The target was a tetratricopeptide repeat protein from Fischerella thermalis.

Target sequence: MNRGIAYYRQGKYDLAIADYNQTLSINSKSVDAYINRGIAYRRQGKYKLAIADYHRAISFTNTTCHTAFYQNKSDHT

Starting nanobody (VHH) sequence, numbered sequentially along the chain: QVQLQESGGGLVQAGGSLRLSCAASGSSISNYVGGWYRQAPGKQREFVAISLSSGTLYAGSVKGRFTISRDNAKNTVYLQMNSLEPEDTAVYYCNVFNSEADYWGQGTQVTVSA

All structures and binding effects described here were predicted by computation, and none was measured in the laboratory.

## Candidate 1

Introducing L57V+N95Q+D102W into the starting design, the initial template, greatly lowered predicted binding. In the template, binder Leu57 in CDR2 lay against target Ile35, Tyr54, Ala57 and Ile58. In CDR3, Asn95 hydrogen-bonded to target Arg42, while Asp102 formed a salt bridge with that arginine and contacted target Tyr47. The candidate could not be placed reliably on the target. Losing the charge pair or shortening residue 57 may have contributed.

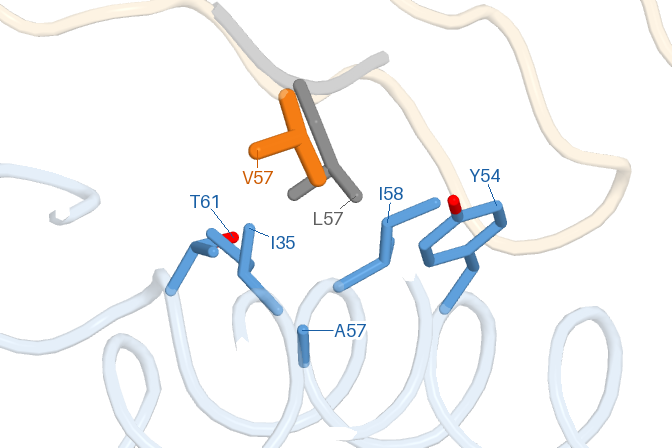
L57V overlaid on the template's pose near target Ile35, Tyr54, Ala57 and Ile58, with the old side chain gray, the new one orange and target residues blue. These views use one predicted model apiece and draw its polar contacts as dashes; the text follows the consensus of the predictions, so the two can differ.

## Candidate 2

The binder was altered by S99P+D102S, and its predicted grip on the target loosened sharply. Binder Ser99 had rested against target Lys48, and Asp102 had paired with target Arg42. No dependable binding arrangement emerged. Serine cannot supply the lost negative charge, and proline restricts the backbone, so either replacement could have disrupted CDR3 binding.

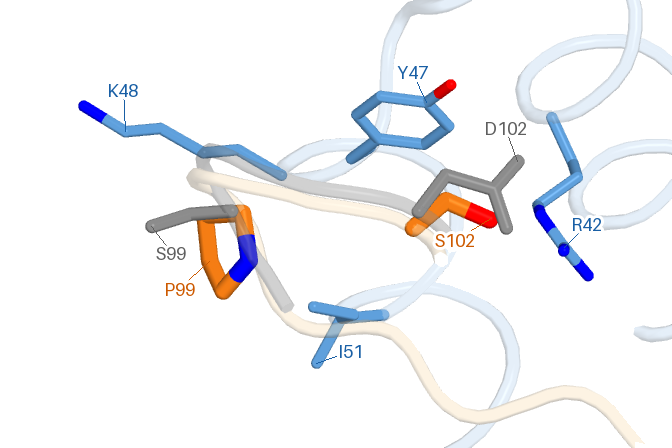
S99P+D102S overlaid on the template's pose, with target Arg42, Tyr47, Lys48 and Ile51.

## Candidate 3

Swapping in L52T+A101I gave a stronger predicted binder, which became the template. Binder Leu52 had contacted target Tyr54, His55 and Ile58, whereas the smaller Thr52 retained only Ile58. Binder Ile101 grazed target Tyr47, where alanine had made no lasting contact. Elsewhere, binder Val33 gained contact with target Tyr54, while binder Tyr37 and Asn95 lost their hydrogen bonds to target Arg42. Less bulk at position 52 may have eased the fit against the target helix, although the two replacements were not separated here.

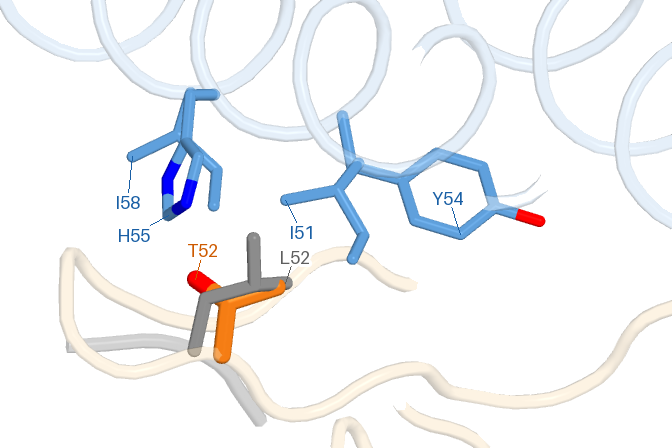
L52T with target Ile51, Tyr54, His55 and Ile58.

## Candidate 4

On this prediction, L57I+S99T made binding weaker, and the template was retained. Binder Ile57 kept leucine's contacts with target Ile35, Tyr54 and Ile58 but missed Ala57. Binder Thr99, like serine, met target Lys48. Binder Asn95 recovered its hydrogen bond to target Arg42, and binder Phe97 lost contact with target Ala50. Isoleucine branches closer to the backbone than leucine and may have fitted the hydrophobic patch less well.

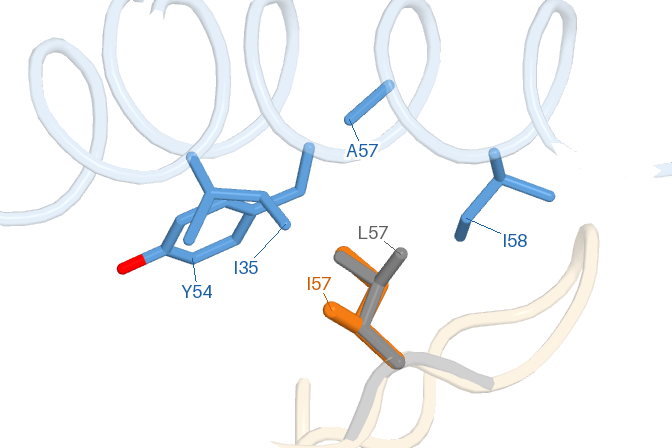
L57I, with the template overlaid on the new pose, beside target Ile35, Tyr54, Ala57 and Ile58.

## Candidate 5

Modelling of I50E+E100W indicated impaired binding. Binder residue 50 stayed against target Tyr54, and residue 100 still only skimmed target Tyr47. Binder Tyr37 and Asn95 regained hydrogen bonds to target Arg42, while binder Phe97 lost target Ala50. Placing a carboxylate against an aromatic ring without a compensating salt bridge may have been costly, though the tryptophan could also have contributed.

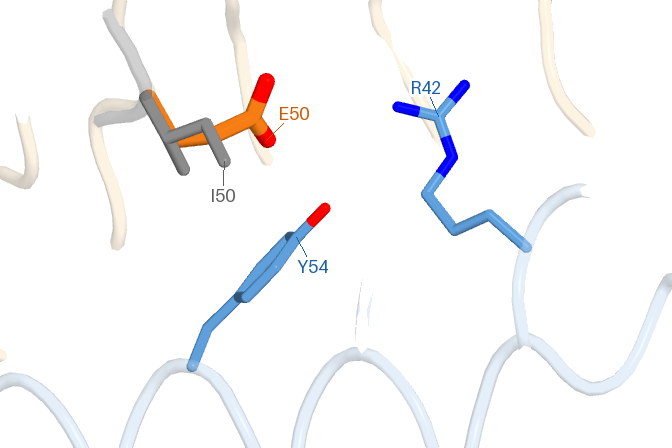
I50E with target Arg42 and Tyr54.

## Candidate 6

Introducing V33S+T56G+L57I lowered predicted binding severely. In the template, Val33 in the binder's CDR1 contacted target Ile51 and Tyr54, Thr56 brushed target Ile58, and Leu57 covered the adjoining hydrophobic patch. The candidate had no well-defined position on the target. Reduced nonpolar contact and a more flexible CDR2 were both plausible causes.

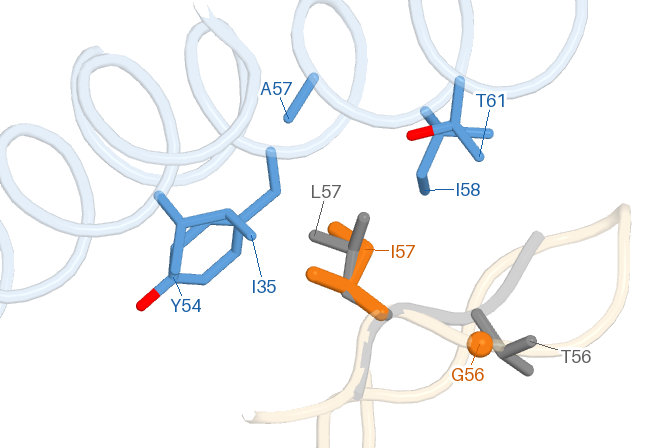
T56G+L57I overlaid on the template's pose, with target Ile35, Tyr54, Ala57 and Ile58.

## Candidate 7

The binder was altered by S54T+T56L+F97L, which tightened its predicted grip, and all three replacements entered the template. Binder Thr54 kept serine's hydrogen bond to target His55 and added close packing against it. Binder Leu56 remained peripheral, lightly touching target Ile58 and now Asn72. Binder Leu97 retained phenylalanine's contacts with target Arg42, Tyr47 and Ile51 but gave up Ala50 and Tyr54, and the binder shifted on the target. The smaller residue 97 may have allowed better seating, but this candidate did not isolate it.

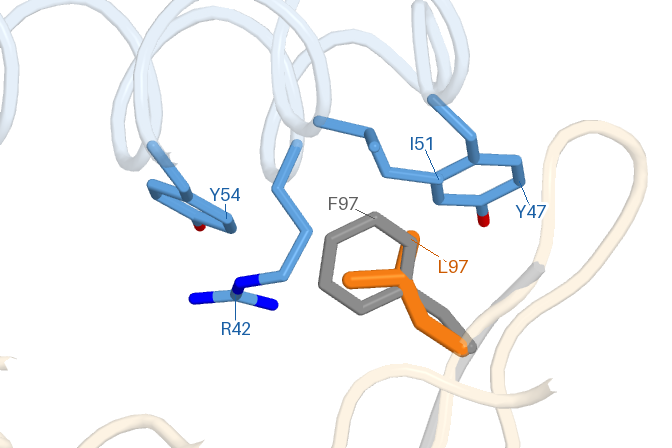
F97L, with the earlier binder overlaid on the new pose, beside target Arg42, Tyr47, Ile51 and Tyr54.

## Candidate 8

Swapping in T54S+I101A left predicted binding about the same, and the template kept Thr54 and Ile101. Binder Ser54 preserved the hydrogen bond to target His55, although packing against that histidine was lost from binder positions 54 and 52. Binder Ala101, like isoleucine, only grazed target Tyr47. Both replacements restored starting residues, suggesting that the earlier gains owed more to L52T and to T56L or F97L.

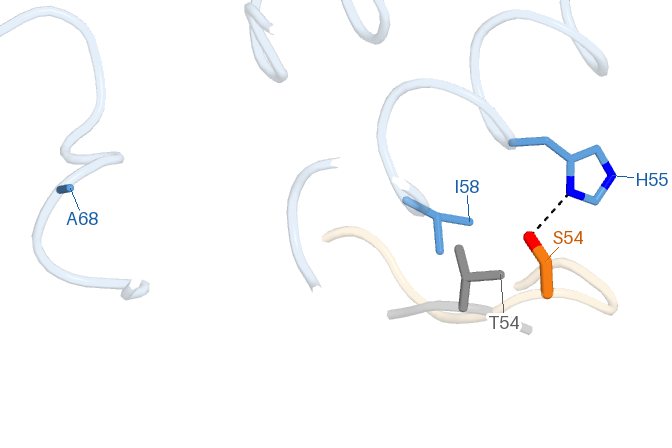
T54S with target His55, Ile58 and Ala68.

## Candidate 9

On this prediction, G55A+L56I+D102N made binding much weaker. Binder Gly55 and Leu56 had made only glancing contacts, whereas Asp102 had formed a salt bridge with target Arg42 and a hydrogen bond with target Tyr47. No reliable complex was obtained. Asparagine keeps roughly the shape of aspartate without its charge, so the result was consistent with a need for the salt bridge, although the CDR2 replacements may also have mattered.

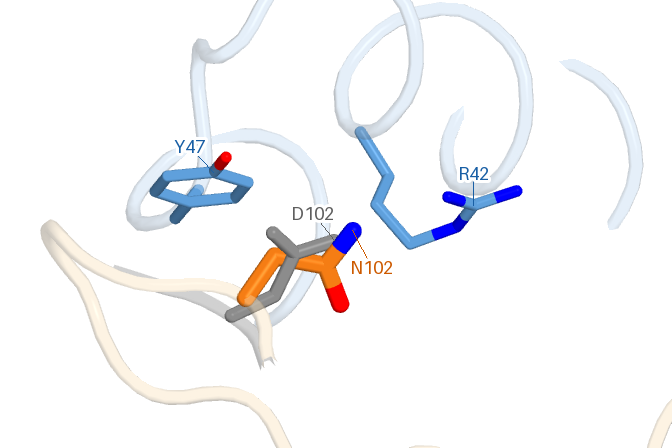
D102N overlaid on the template's pose, with target Arg42 and Tyr47.

## Candidate 10

Modelling of T52H+G55V+N95E indicated greatly impaired binding. Binder Thr52 had sat against target His55 and Ile58, while Gly55 and Asn95 had only just reached target Ile58 and Arg42, respectively. The candidate's placement was too uncertain to assign contacts. Added bulk in CDR2 may have crowded the target helix or distorted the loop, and an effect of Glu95 could not be excluded.

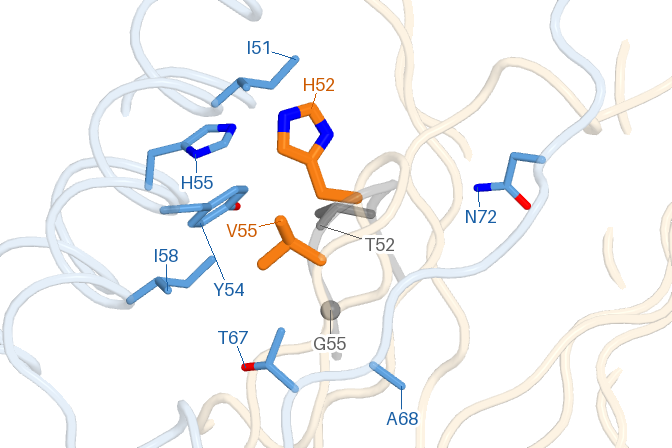
T52H+G55V with target residues including Ile51, Tyr54, His55 and Ile58.

## Candidate 11

Introducing N98Y lowered predicted binding by a wide margin. Binder Asn98 had brushed target Tyr47 and Ile51, but tyrosine made no persistent contact, and the binder shifted. Binder Asp102 lost its hydrogen bond to target Tyr47. Meanwhile, binder Tyr37 and Asn95 gained hydrogen bonds to target Arg42, and binder Glu100 gained a salt bridge with target Lys48. These contacts did not explain so large a loss; Asn98 may have helped to shape CDR3.

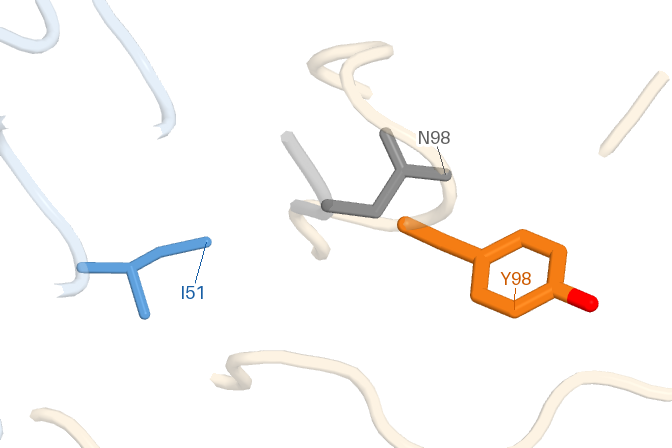
N98Y with target Ile51.

## Candidate 12

The binder was altered by T52L+L97F, and its predicted grip loosened greatly. Both restored starting residues kept the template's contacts at their positions and additionally reached target Tyr54, which binder Val33 ceased to contact. Binder Tyr37 and Asn95 gained hydrogen bonds to target Arg42. The larger side chains may have crowded the space around Tyr54, giving more contacts but a poorer fit.

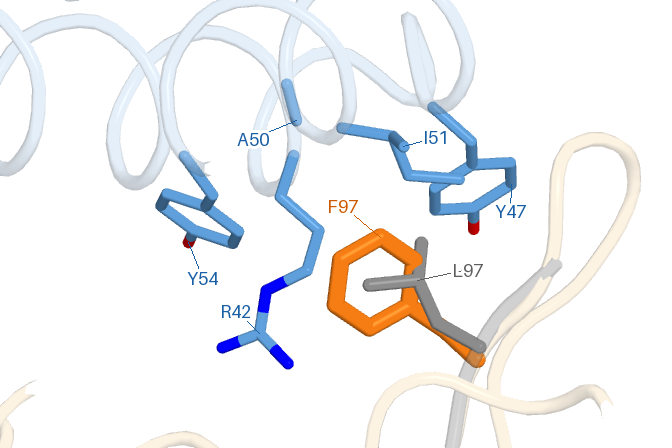
L97F with target Arg42, Tyr47, Ala50, Ile51 and Tyr54.

## Candidate 13

Swapping in T54A+D102G gave a far weaker predicted binder. The replacements removed the hydroxyl that bonded to target His55 and the carboxylate that engaged target Arg42 and Tyr47. No trustworthy binding geometry remained. Loss of either polar anchor, or both, could have been responsible.

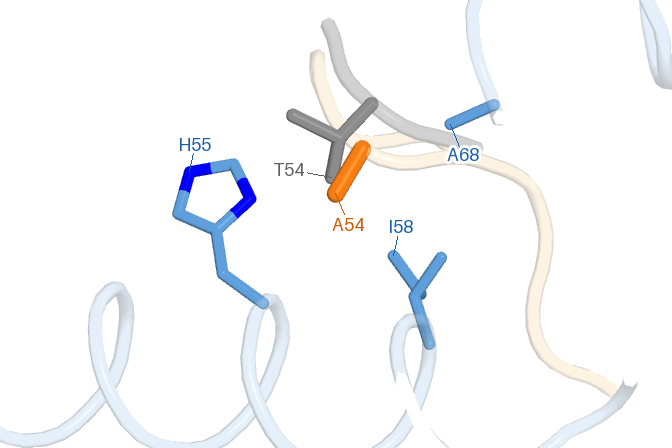
T54A overlaid on the template's pose, with target His55, Ile58 and Ala68.

## Candidate 14

On this prediction, G55R+N98S made binding much weaker. Binder Gly55 had only skimmed target Ile58, as Asn98 had target Tyr47 and Ile51, yet the candidate could not be positioned with confidence. Such marginal contacts did not account for the loss. Glycine permits backbone turns that other residues disfavor, so an altered loop shape was one possibility.

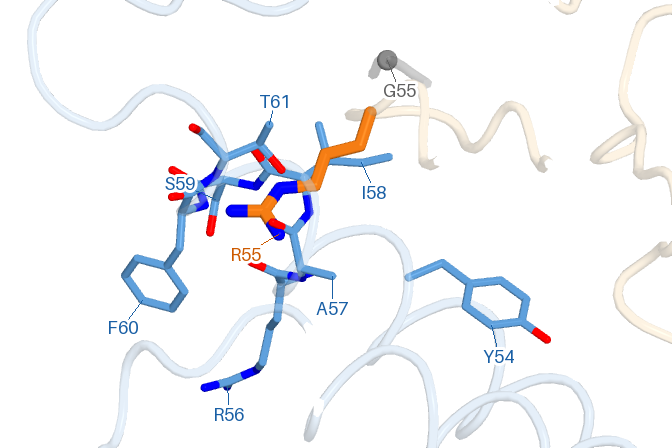
G55R overlaid on the template's pose, with target Tyr54 through Thr61.

## Candidate 15

Modelling of D102E indicated improved binding, and this candidate became the template. Binder Glu102 preserved aspartate's salt bridge with target Arg42, together with its hydrogen bond and close contact with target Tyr47. Binder Tyr37 also regained its hydrogen bond to Arg42. Glutamate carries the same charge on a longer side chain, which may have allowed better geometry around the arginine.

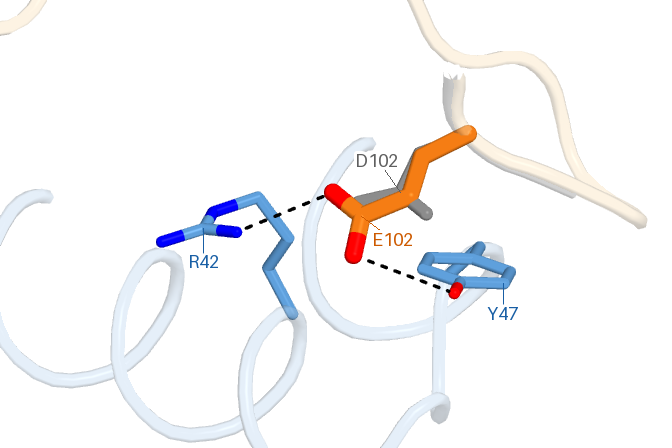
D102E with target Arg42 and Tyr47.

## Candidate 16

Introducing T52F sharply lowered predicted binding. Binder Phe52 kept threonine's contacts with target His55 and Ile58 and added Ile51, so lost contacts did not explain the result. Together with the leucine and histidine candidates, this single replacement suggested that the space beside the target helix suited a small side chain.

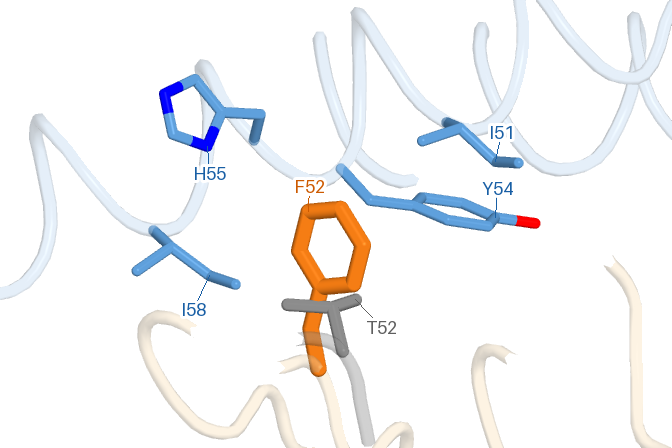
T52F with target Ile51, Tyr54, His55 and Ile58.

## Candidate 17

Swapping in L97Y gave a much weaker predicted binder. In this template, binder Leu97 contacted target Arg42 and Tyr47. Tyrosine also reached target Ile51 and Tyr54 and hydrogen-bonded to the latter, which binder Thr52 now touched as well. As with phenylalanine, an aromatic ring at position 97 may have been too bulky for the preferred fit, despite the added interactions.

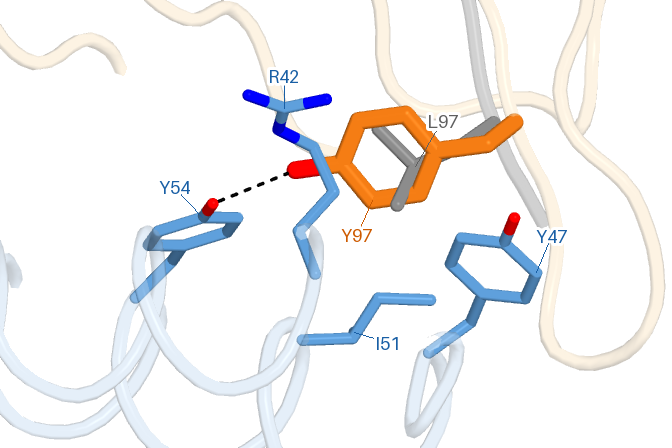
L97Y with target Arg42, Tyr47, Ile51 and Tyr54.

## Candidate 18

On this prediction, V33L+E100W made binding weaker, and the template was retained. Binder Leu33 met target Ile51 and Tyr54, just as valine had. Binder Trp100 lay against target Lys48, whereas glutamate had grazed target Tyr47. The contacts offered no clear cause; extra bulk at position 33 or removal of a negative charge near the lysine may have contributed.

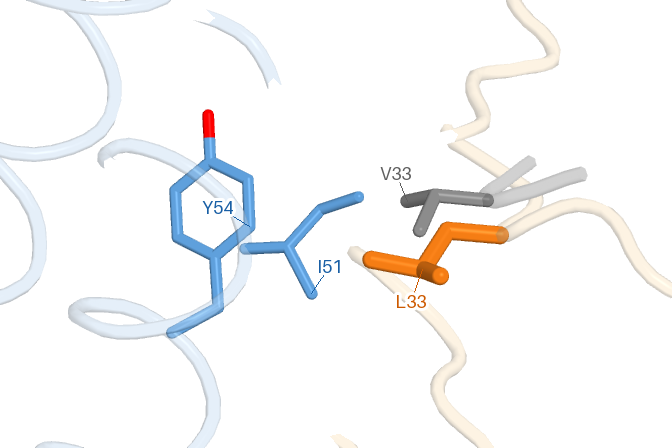
V33L with target Ile51 and Tyr54.

## Final design and target preferences

The best design was candidate 15, which carried L52T+S54T+T56L+F97L+A101I+D102E and was predicted to bind far better than the starting design, with a confidently modelled interface.

Final sequence: QVQLQESGGGLVQAGGSLRLSCAASGSSISNYVGGWYRQAPGKQREFVAISTSTGLLYAGSVKGRFTISRDNAKNTVYLQMNSLEPEDTAVYYCNVLNSEIEYWGQGTQVTVSA

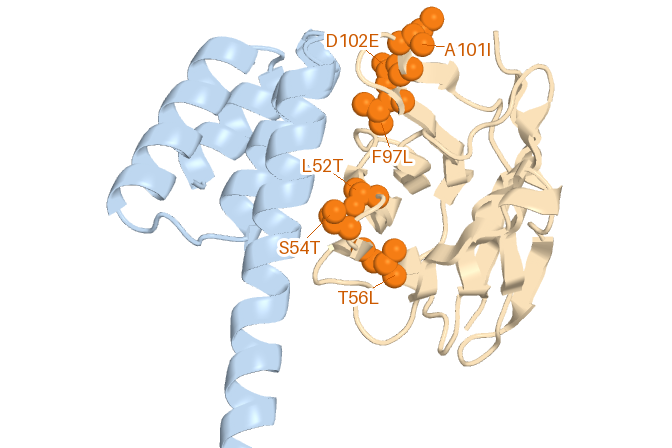
The whole final complex, with the target pale blue, the binder pale orange and side chains that differ from the start shown as orange spheres.

The predictions favored an acidic residue at binder position 102, preferably glutamate, to engage target Arg42 and Tyr47. At position 54, either threonine or serine supplied a hydrogen bond to target His55. Nonpolar binder residues covered the helical surface: Val33 met target Ile51 and Tyr54, Ile50 met target Tyr54, and Leu57 met target Ile35, Tyr54, Ala57 and Ile58. Binder Ser99 rested against target Lys48. Framework residues, which were never varied, completed the interface, with Tyr37 and Trp104 at target Arg42, Phe47 at target Ile35 and Ile39, and Gln44 at target Arg9.

The predictions also favored modest bulk around target Tyr54, with threonine at binder position 52 and leucine at 97. Aromatic residues at either position added contacts but greatly weakened predicted binding, and tyrosine in place of binder Asn98 was also strongly disfavored. Removing the charge at 102, replacing Gly55, substituting valine or isoleucine for Leu57, and placing glutamate at 50 or tryptophan at 100 all accompanied predicted losses, although each was tested only alongside other replacements.